Nanobody mutations against a PIN domain-containing protein from Cyanophyceae

Target sequence: MYILDTDHVSLLLEDQPRVKAKTAERARDLAITIVTVQELFNGWIGRLNDPAEANRQVILYTKLSTVVRYVKKTVVLDFDEFADRQFRQMLTTYPQLRKNRLQKDMRIASIALALDATVVTRNYRDFSQVPNLRFEDWSVEDNF

Starting nanobody, numbered sequentially along the chain like the target: EVQLVESGGGLVQAGGSLRLSCVASGINLGNGPVAWYRQPPGNERDWVATIYGGETYYADSVKGRFTVSRDNAKNTLYLQMNSLEPEDTATYYCWDNRNSIWGQGTLVTVSS

Backbone model:
Amino acid sequence: MYILDTDHVSLLLEDQPRVKAKTAERARDLAITIVTVQELFNGWIGRLNDPAEANRQVILYTKLSTVVRYVKKTVVLDFDEFADRQFRQMLTTYPQLRKNRLQKDMRIASIALALDATVVTRNYRDFSQVPNLRFEDWSVEDNF
Amino acid sequence: EVQLVESGGGLVQAGGSLRLSCVASGINLGNGPVAWYRQPPGNERDWVATIYGGETYYADSVKGRFTVSRDNAKNTLYLQMNSLEPEDTATYYCWDNRNSIWGQGTLVTVSS
């Protein structure tokens, strides 16, 4: 199972060629988390509420609609009691992961660890700090 | 068959330097993500550094003192450790993310 982070969903919705090809190849084994759903909506809702964006409302609502259509056809993984227990245990064992800027990514990592899944991300700095977590970057070329 | 083997650990005085090596066999490290971790005595494994493609990332505690590098021709990951401090004392492990494998570890002891 592959879990796209928020950045990779954004790249996919922008039709980035490598991400689009990889998601098509892995389509039957692909998911996102509810944390990513929260971030995608927060991003567009924040811009819709920004007075500086008043002249861009049709474009912004179109982007939000695109997110809604994507979420409706995608497997969305919950942050349930099991994921929360993994998350709390991880932060207890590795206090360096308690930083506020890491909390979103650590929730995604906890879901991924609970499911033995691979996180698809460009944020190697944050995810490489999690022991035993697999991650890949679908926006870059693989040289095997 | 498939393994990572660390070497270059040992006893060093504070302020000294060591270079650790991690040789992969049975797999090709390529440009995939590979990392160094360390386990201080009586503690959990802590992340040290990651190399992925041409980019490198470091834990705050080692930034500026340690350098991770890779030689694809030798299928080897390196960790250059400078300005060593007693708190750097640990068993150092390499981690290959793509294949989900750990090395056996190499002990580094920094004496005061």

All structures and effects on binding described here come from computation, not from experiment.

1. N97A+S100R is predicted to bind worse than the starting design, which stays as the template. In the binder's CDR3, Asn97 hydrogen-bonds to the backbone of target Leu133 and Phe135, while Ser100 rests against target Arg134. Alanine has no side-chain hydrogen bonds to offer, and Arg100 would bring one positive charge near another. Either could explain why the variant has no reliable pose.

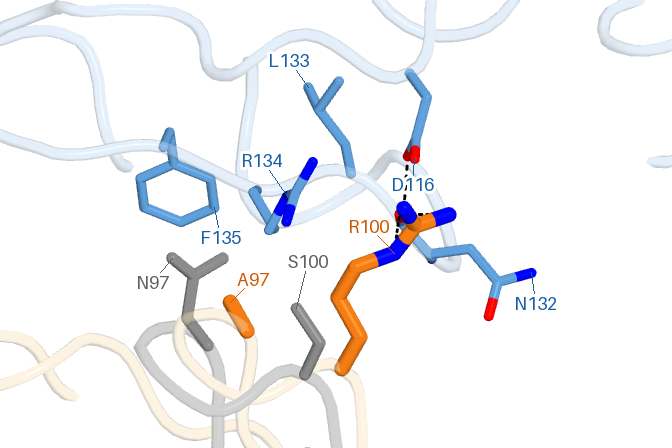
N97A+S100R near target Leu133, Arg134 and Phe135, with old side chains in gray, new ones in orange and target residues in blue. Each close-up shows one of several predicted models, with close polar atoms joined by dashes; the text follows the consensus of the predictions, so the two can differ.

2. Y57F+S100N is predicted to improve binding and becomes the template. In CDR2, Phe57 packs against target Tyr124 and Arg125 as the tyrosine did, so that contact needs no hydroxyl. Binder Asn100 only grazes target Asn132 and Arg134. Elsewhere, binder Glu44 loses target Tyr94 and binder Trp47 loses target Ser128, so the contacts do not explain the gain.

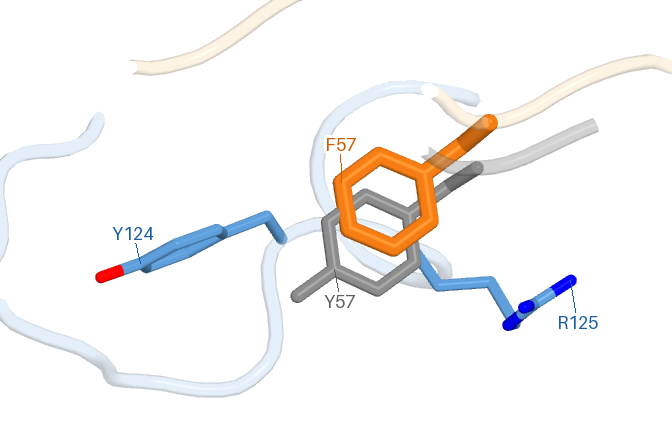
Y57F beside target Tyr124 and Arg125.

3. Y52R+R98D scores far below the template. In CDR2, Tyr52 lies against target Tyr124, Phe135 and Asp137 and hydrogen-bonds to the Asp137 backbone. In CDR3, Arg98 packs on target Phe144. The variant, which cannot be placed with confidence, gives up a ring in an aromatic patch and brings a negative charge toward the target's acidic tail. Both are plausible costs.

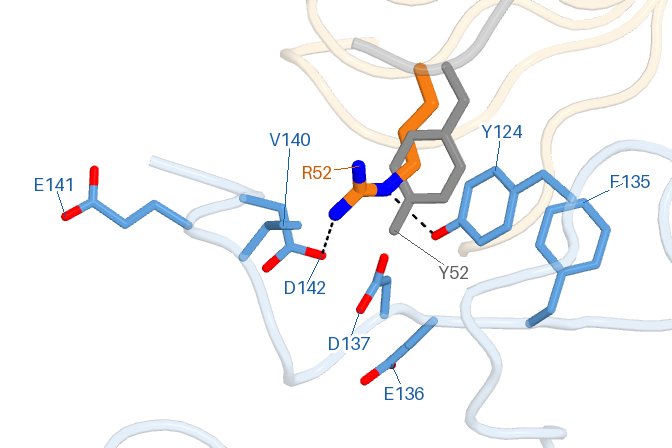
Y52R with target Tyr124, Phe135, Glu136 and Asp137.

4. L29I+R98K ranks worse. In the template, CDR1's Leu29 brushes target Phe144 and binder Arg98 packs against it, but neither replacement keeps a stable contact with the target. Lysine preserves the charge, so arginine's flat guanidinium group may be what suits the ring, although L29I could also be responsible.

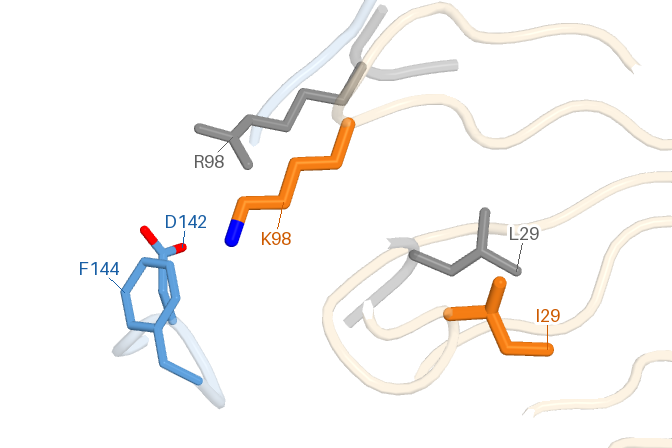
L29I+R98K near target Asp142 and Phe144.

5. Y52N+F57Y is predicted to bind much worse, and no dependable pose emerges. Binder Tyr57 already packed against target Tyr124 and Arg125 in the starting design, which makes Y52N the likelier cause. Asparagine can form hydrogen bonds, but it is probably too short to copy tyrosine's bond to target Asp137 or cover the neighboring rings.

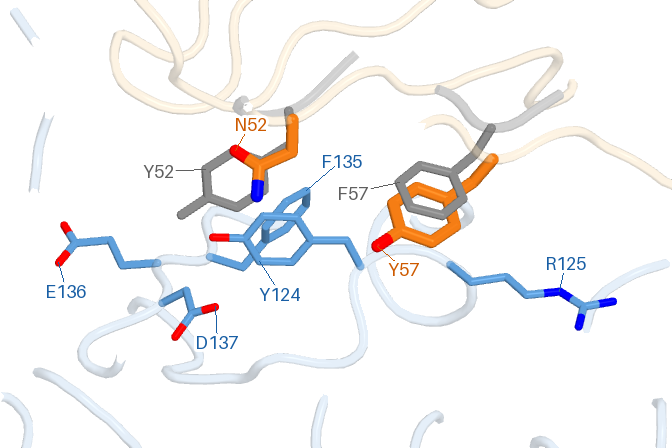
Y52N+F57Y with target Tyr124, Arg125, Phe135 and Asp137.

6. N31E+Y52L is computed to be strongly unfavorable. In CDR1, Asn31 touches target Asn143, so glutamate would add negative charge near the acidic tail. Binder Leu52 is hydrophobic but has neither tyrosine's flat face nor its hydroxyl. With the variant's position uncertain, these remain inferences from the template.

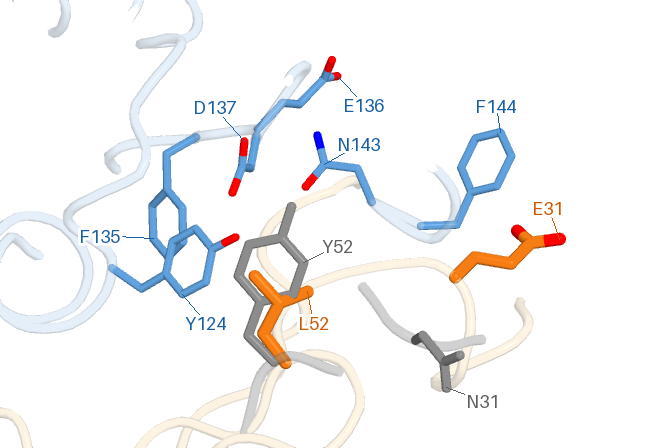
N31E+Y52L near target Tyr124, Phe135, Asp137 and Asn143.

7. N28S+N100S scores below the template. CDR1 position 28 has no lasting target contact with either side chain, while binder Ser100 again packs on target Arg134. Binder Glu44 regains target Tyr94, and binder Asp46 gains a hydrogen bond to target Gln96. However, binder Tyr52 loses target Phe135, and binder Asn97 loses its bond to the target's Leu133 backbone. Those central losses may outweigh the gains at the edge.

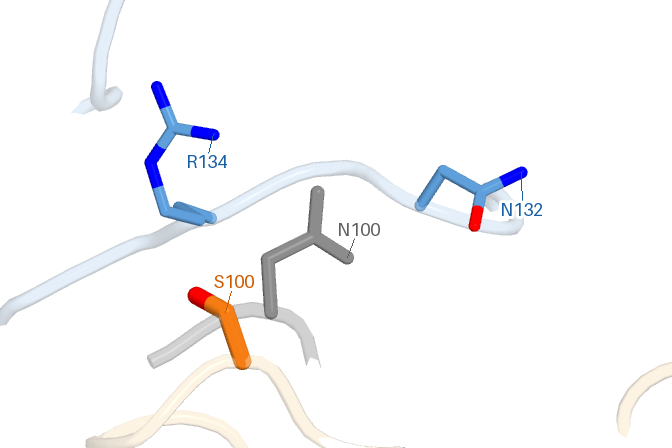
N100S beside target Asn132 and Arg134.

8. G32D+R98L is predicted to impair binding severely, leaving no trustworthy pose. CDR1's Gly32 lightly touches target Phe144, and aspartate would add bulk and charge there while restricting the loop's backbone. Binder Leu98 would replace the arginine on that same ring with a shorter, uncharged group. The two effects cannot be separated.

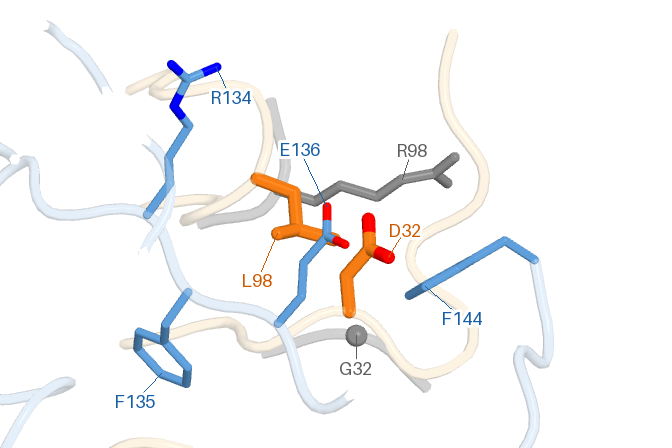
G32D+R98L laid onto the template's pose, near target Arg134, Glu136 and Phe144.

9. N31S+N100S ranks worse than the template. The shorter binder Ser31 keeps only a faint contact with target Asn143, where asparagine had packed. Binder Ser100 both packs against and hydrogen-bonds to target Arg134, so an extra hydrogen bond does not guarantee a better prediction. N100S is shared with variant 7, hinting that asparagine is preferable here.

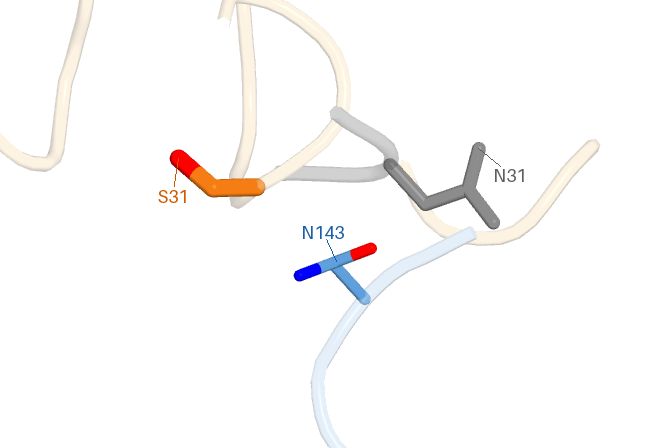
N31S beside target Asn143, with the template laid onto the variant's pose.

10. P33H+N97I is predicted to bind far worse. CDR1's Pro33 and CDR3's Asn97 both pack against target Phe135. Histidine may crowd the space that compact proline occupies, and isoleucine cannot reproduce asparagine's bonds to the target backbone. The model finds no convincing arrangement for the variant.

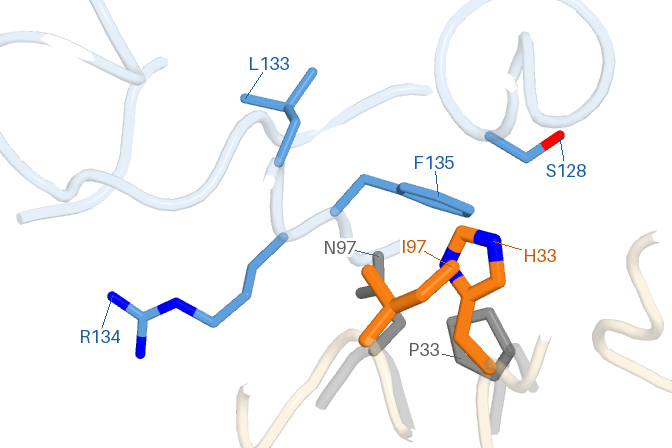
P33H+N97I laid onto the template's pose, with target Leu133, Arg134 and Phe135.

11. E55K+N100S scores far below the template and has no well-defined pose. In CDR2, Glu55 only skims target Tyr124, and binder Asn100 is just as lightly engaged with target Asn132 and Arg134. The charge reversal and the return to serine are both suspects, but such faint contacts do not explain so large a drop.

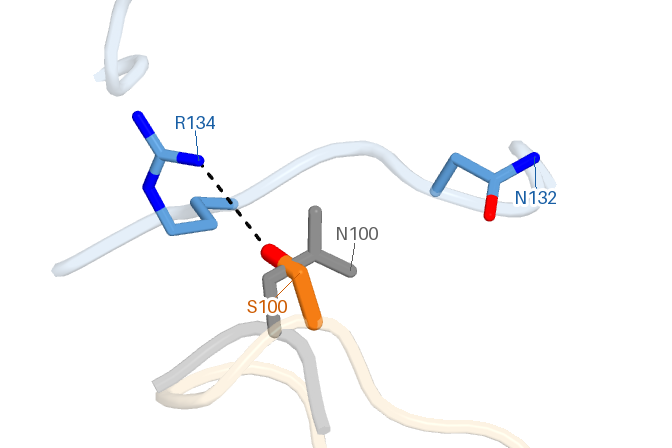
N100S with target Asn132 and Arg134.

12. For Y52I+N100W, the computed effect is very unfavorable, and the binding mode is unresolved. Branched isoleucine cannot supply binder Tyr52's ring or its hydrogen bond to target Asp137. Binder Trp100 may also be too bulky for a spot beside target Asn132 and Arg134 that accommodates small polar residues.

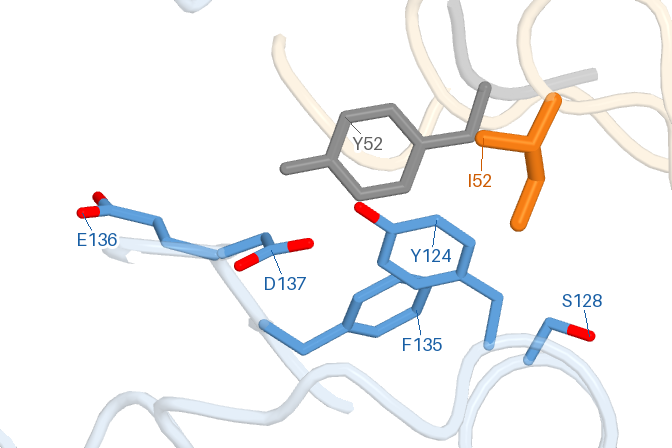
Y52I among target Tyr124, Phe135 and Asp137.

13. G54D+E55K is predicted to bind better, and both mutations enter the template. In CDR2, Asp54 makes no persistent target contact, like the glycine before it, and Lys55 skims target Tyr124 as glutamate did. The gains lie elsewhere: binder Glu44 packs on target Tyr94, binder Trp47 packs on target Ser128, and binder Asp60 forms a salt bridge with target Arg125. The pair may act indirectly, through loop shape or local charge balance. Compared with variant 11, this shows that the effect of E55K depends on the surrounding sequence or is outweighed by its partner's.

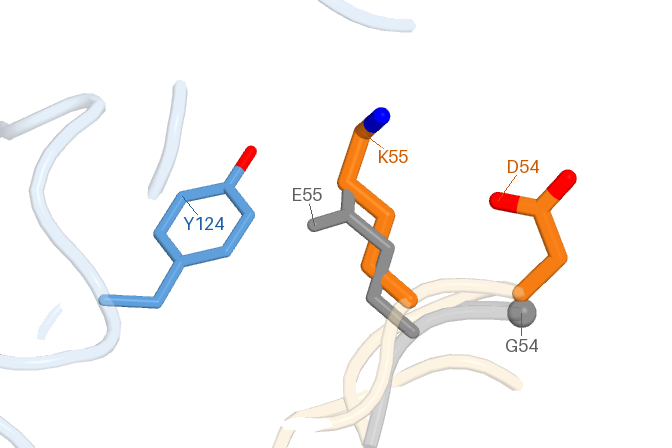
G54D+E55K near target Tyr124.

14. N31S+R98S ranks far worse, with no secure placement on the target. In the current template, binder Asn31 just reaches target Asn143, and binder Arg98 just reaches target Arg134 and Asp142. These light contacts hardly account for the result. Arginine may instead matter through its charge near the acidic tail or by supporting CDR3.

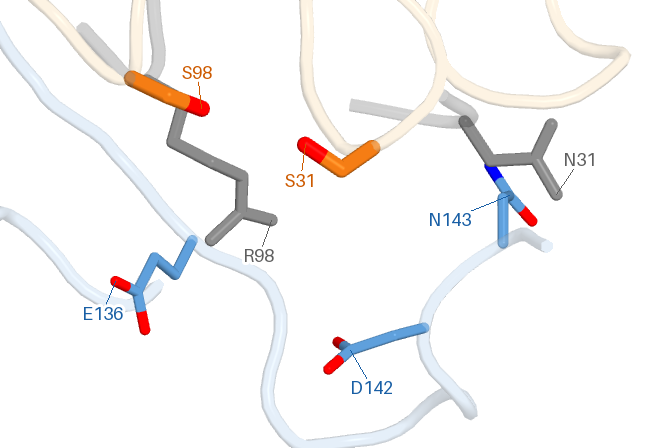
N31S+R98S near target Glu136, Asp142 and Asn143.

15. Y52F+N97V is predicted to impair binding greatly. Binder Phe52 keeps the ring but lacks the hydroxyl that presumably bonds to the target's Asp137 backbone. Binder Val97 lacks the amide suited to the backbone of target Leu133 and Phe135. The loss of a reliable pose suggests that these polar anchors matter, though it cannot tell us whether phenylalanine alone would be tolerated.

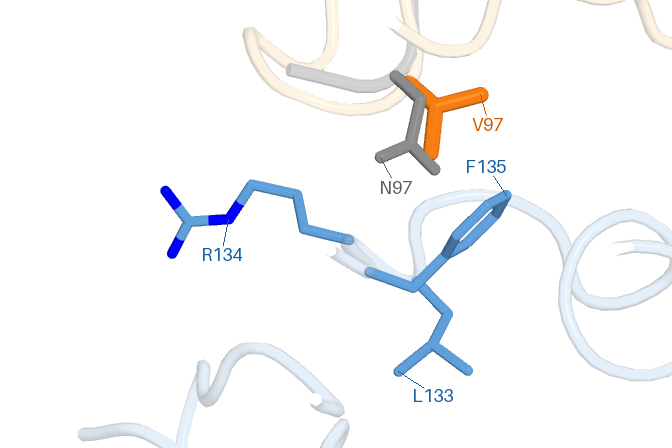
N97V laid onto the template's pose, beside target Leu133, Arg134 and Phe135.

16. N31Q+Y58W scores above the template and replaces it. Where binder Asn31 grazed target Asn143, the longer Gln31 packs against target Phe144. In CDR2, Trp58 hydrogen-bonds to target Arg125 through its own backbone, just as Tyr58 did. Glutamine's extra reach is the more visible explanation, but tryptophan could contribute by steadying the binder.

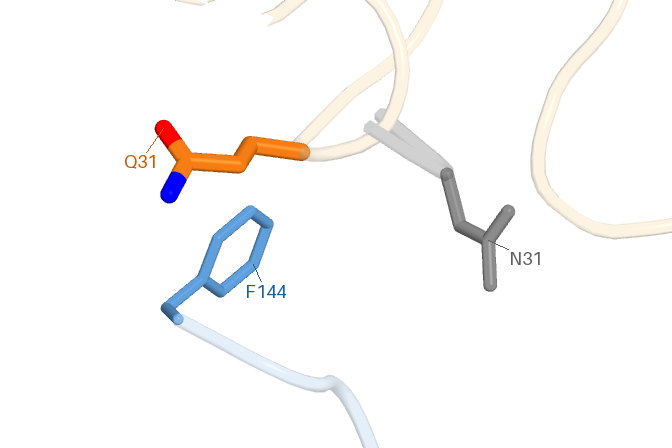
N31Q beside target Phe144, with the previous template laid onto the variant's pose.

17. T50W+R98G is computed to be highly unfavorable and yields no credible pose. CDR2's Thr50 hydrogen-bonds to target Ser128, and tryptophan would remove that hydroxyl and probably crowd the middle of the interface. Binder Gly98 gives up arginine's light contacts with target Arg134 and Phe144 and may loosen CDR3.

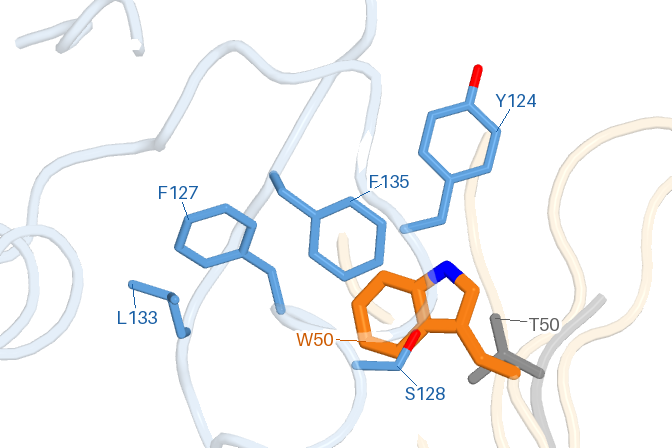
T50W laid onto the template's pose, among target Tyr124, Ser128 and Phe135.

The best design is variant 16, which carries N31Q+G54D+E55K+Y57F+Y58W+S100N. It is predicted to bind far better than the starting nanobody, and its interface is modelled with confidence.

Final sequence: EVQLVESGGGLVQAGGSLRLSCVASGINLGQGPVAWYRQPPGNERDWVATIYGDKTFWADSVKGRFTVSRDNAKNTLYLQMNSLEPEDTATYYCWDNRNNIWGQGTLVTVSS

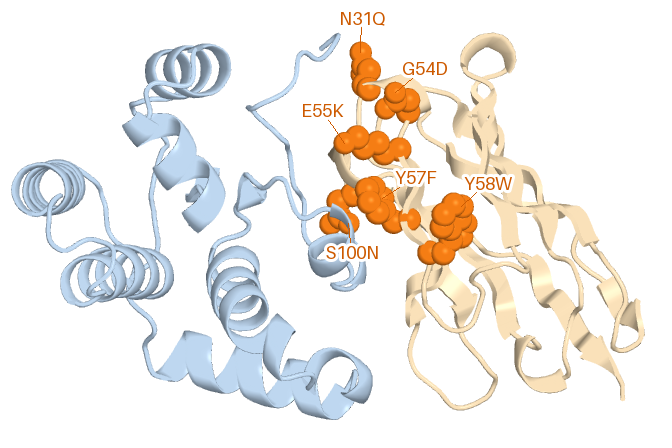
The final complex, with the target in pale blue, the binder in pale orange and side chains that differ from the start as orange spheres.

The predictions favor a binder that hydrogen-bonds to the target's exposed backbone and packs against the rings beside it. Keep binder Tyr52 for target Tyr124 and Asp137, and binder Asn97 for target Leu133 and Phe135. Small side chains appear to suit the neighboring positions, with binder Thr50 bonding to target Ser128 and binder Pro33 resting on target Phe135. Aromatic binder Phe57 covers target Tyr124 and Arg125.

The framework also carries much of the modelled interface, although these contacts were not probed by mutation. Binder Tyr37 bonds to the target backbone from Ser128 to Val130, and binder Trp47 packs on target Arg125, Ser128 and Gln129. Binder Trp102, together with CDR3's Trp95, covers target Pro131 and Asn132. Among the binder's acidic residues, Asp60 pairs with target Arg125, Asp46 bonds to target Gln96, and Glu44 rests on target Thr93 and Tyr94.

Around the edge, the predictions favor binder Gln31 reaching target Phe144, Asn100 beside target Asn132, and Asp54 paired with Lys55. They also favor keeping binder Arg98 despite its faint contacts. Every variant replacing Tyr52, Asn97 or Arg98 ranks worse, as do those adding bulk at binder positions 33, 50 or 100 beyond proline, threonine and asparagine. Since mutations always come in pairs here, the repeated patterns are the firmest guide: avoid shrinking position 52, making position 97 nonpolar, or replacing the arginine at 98.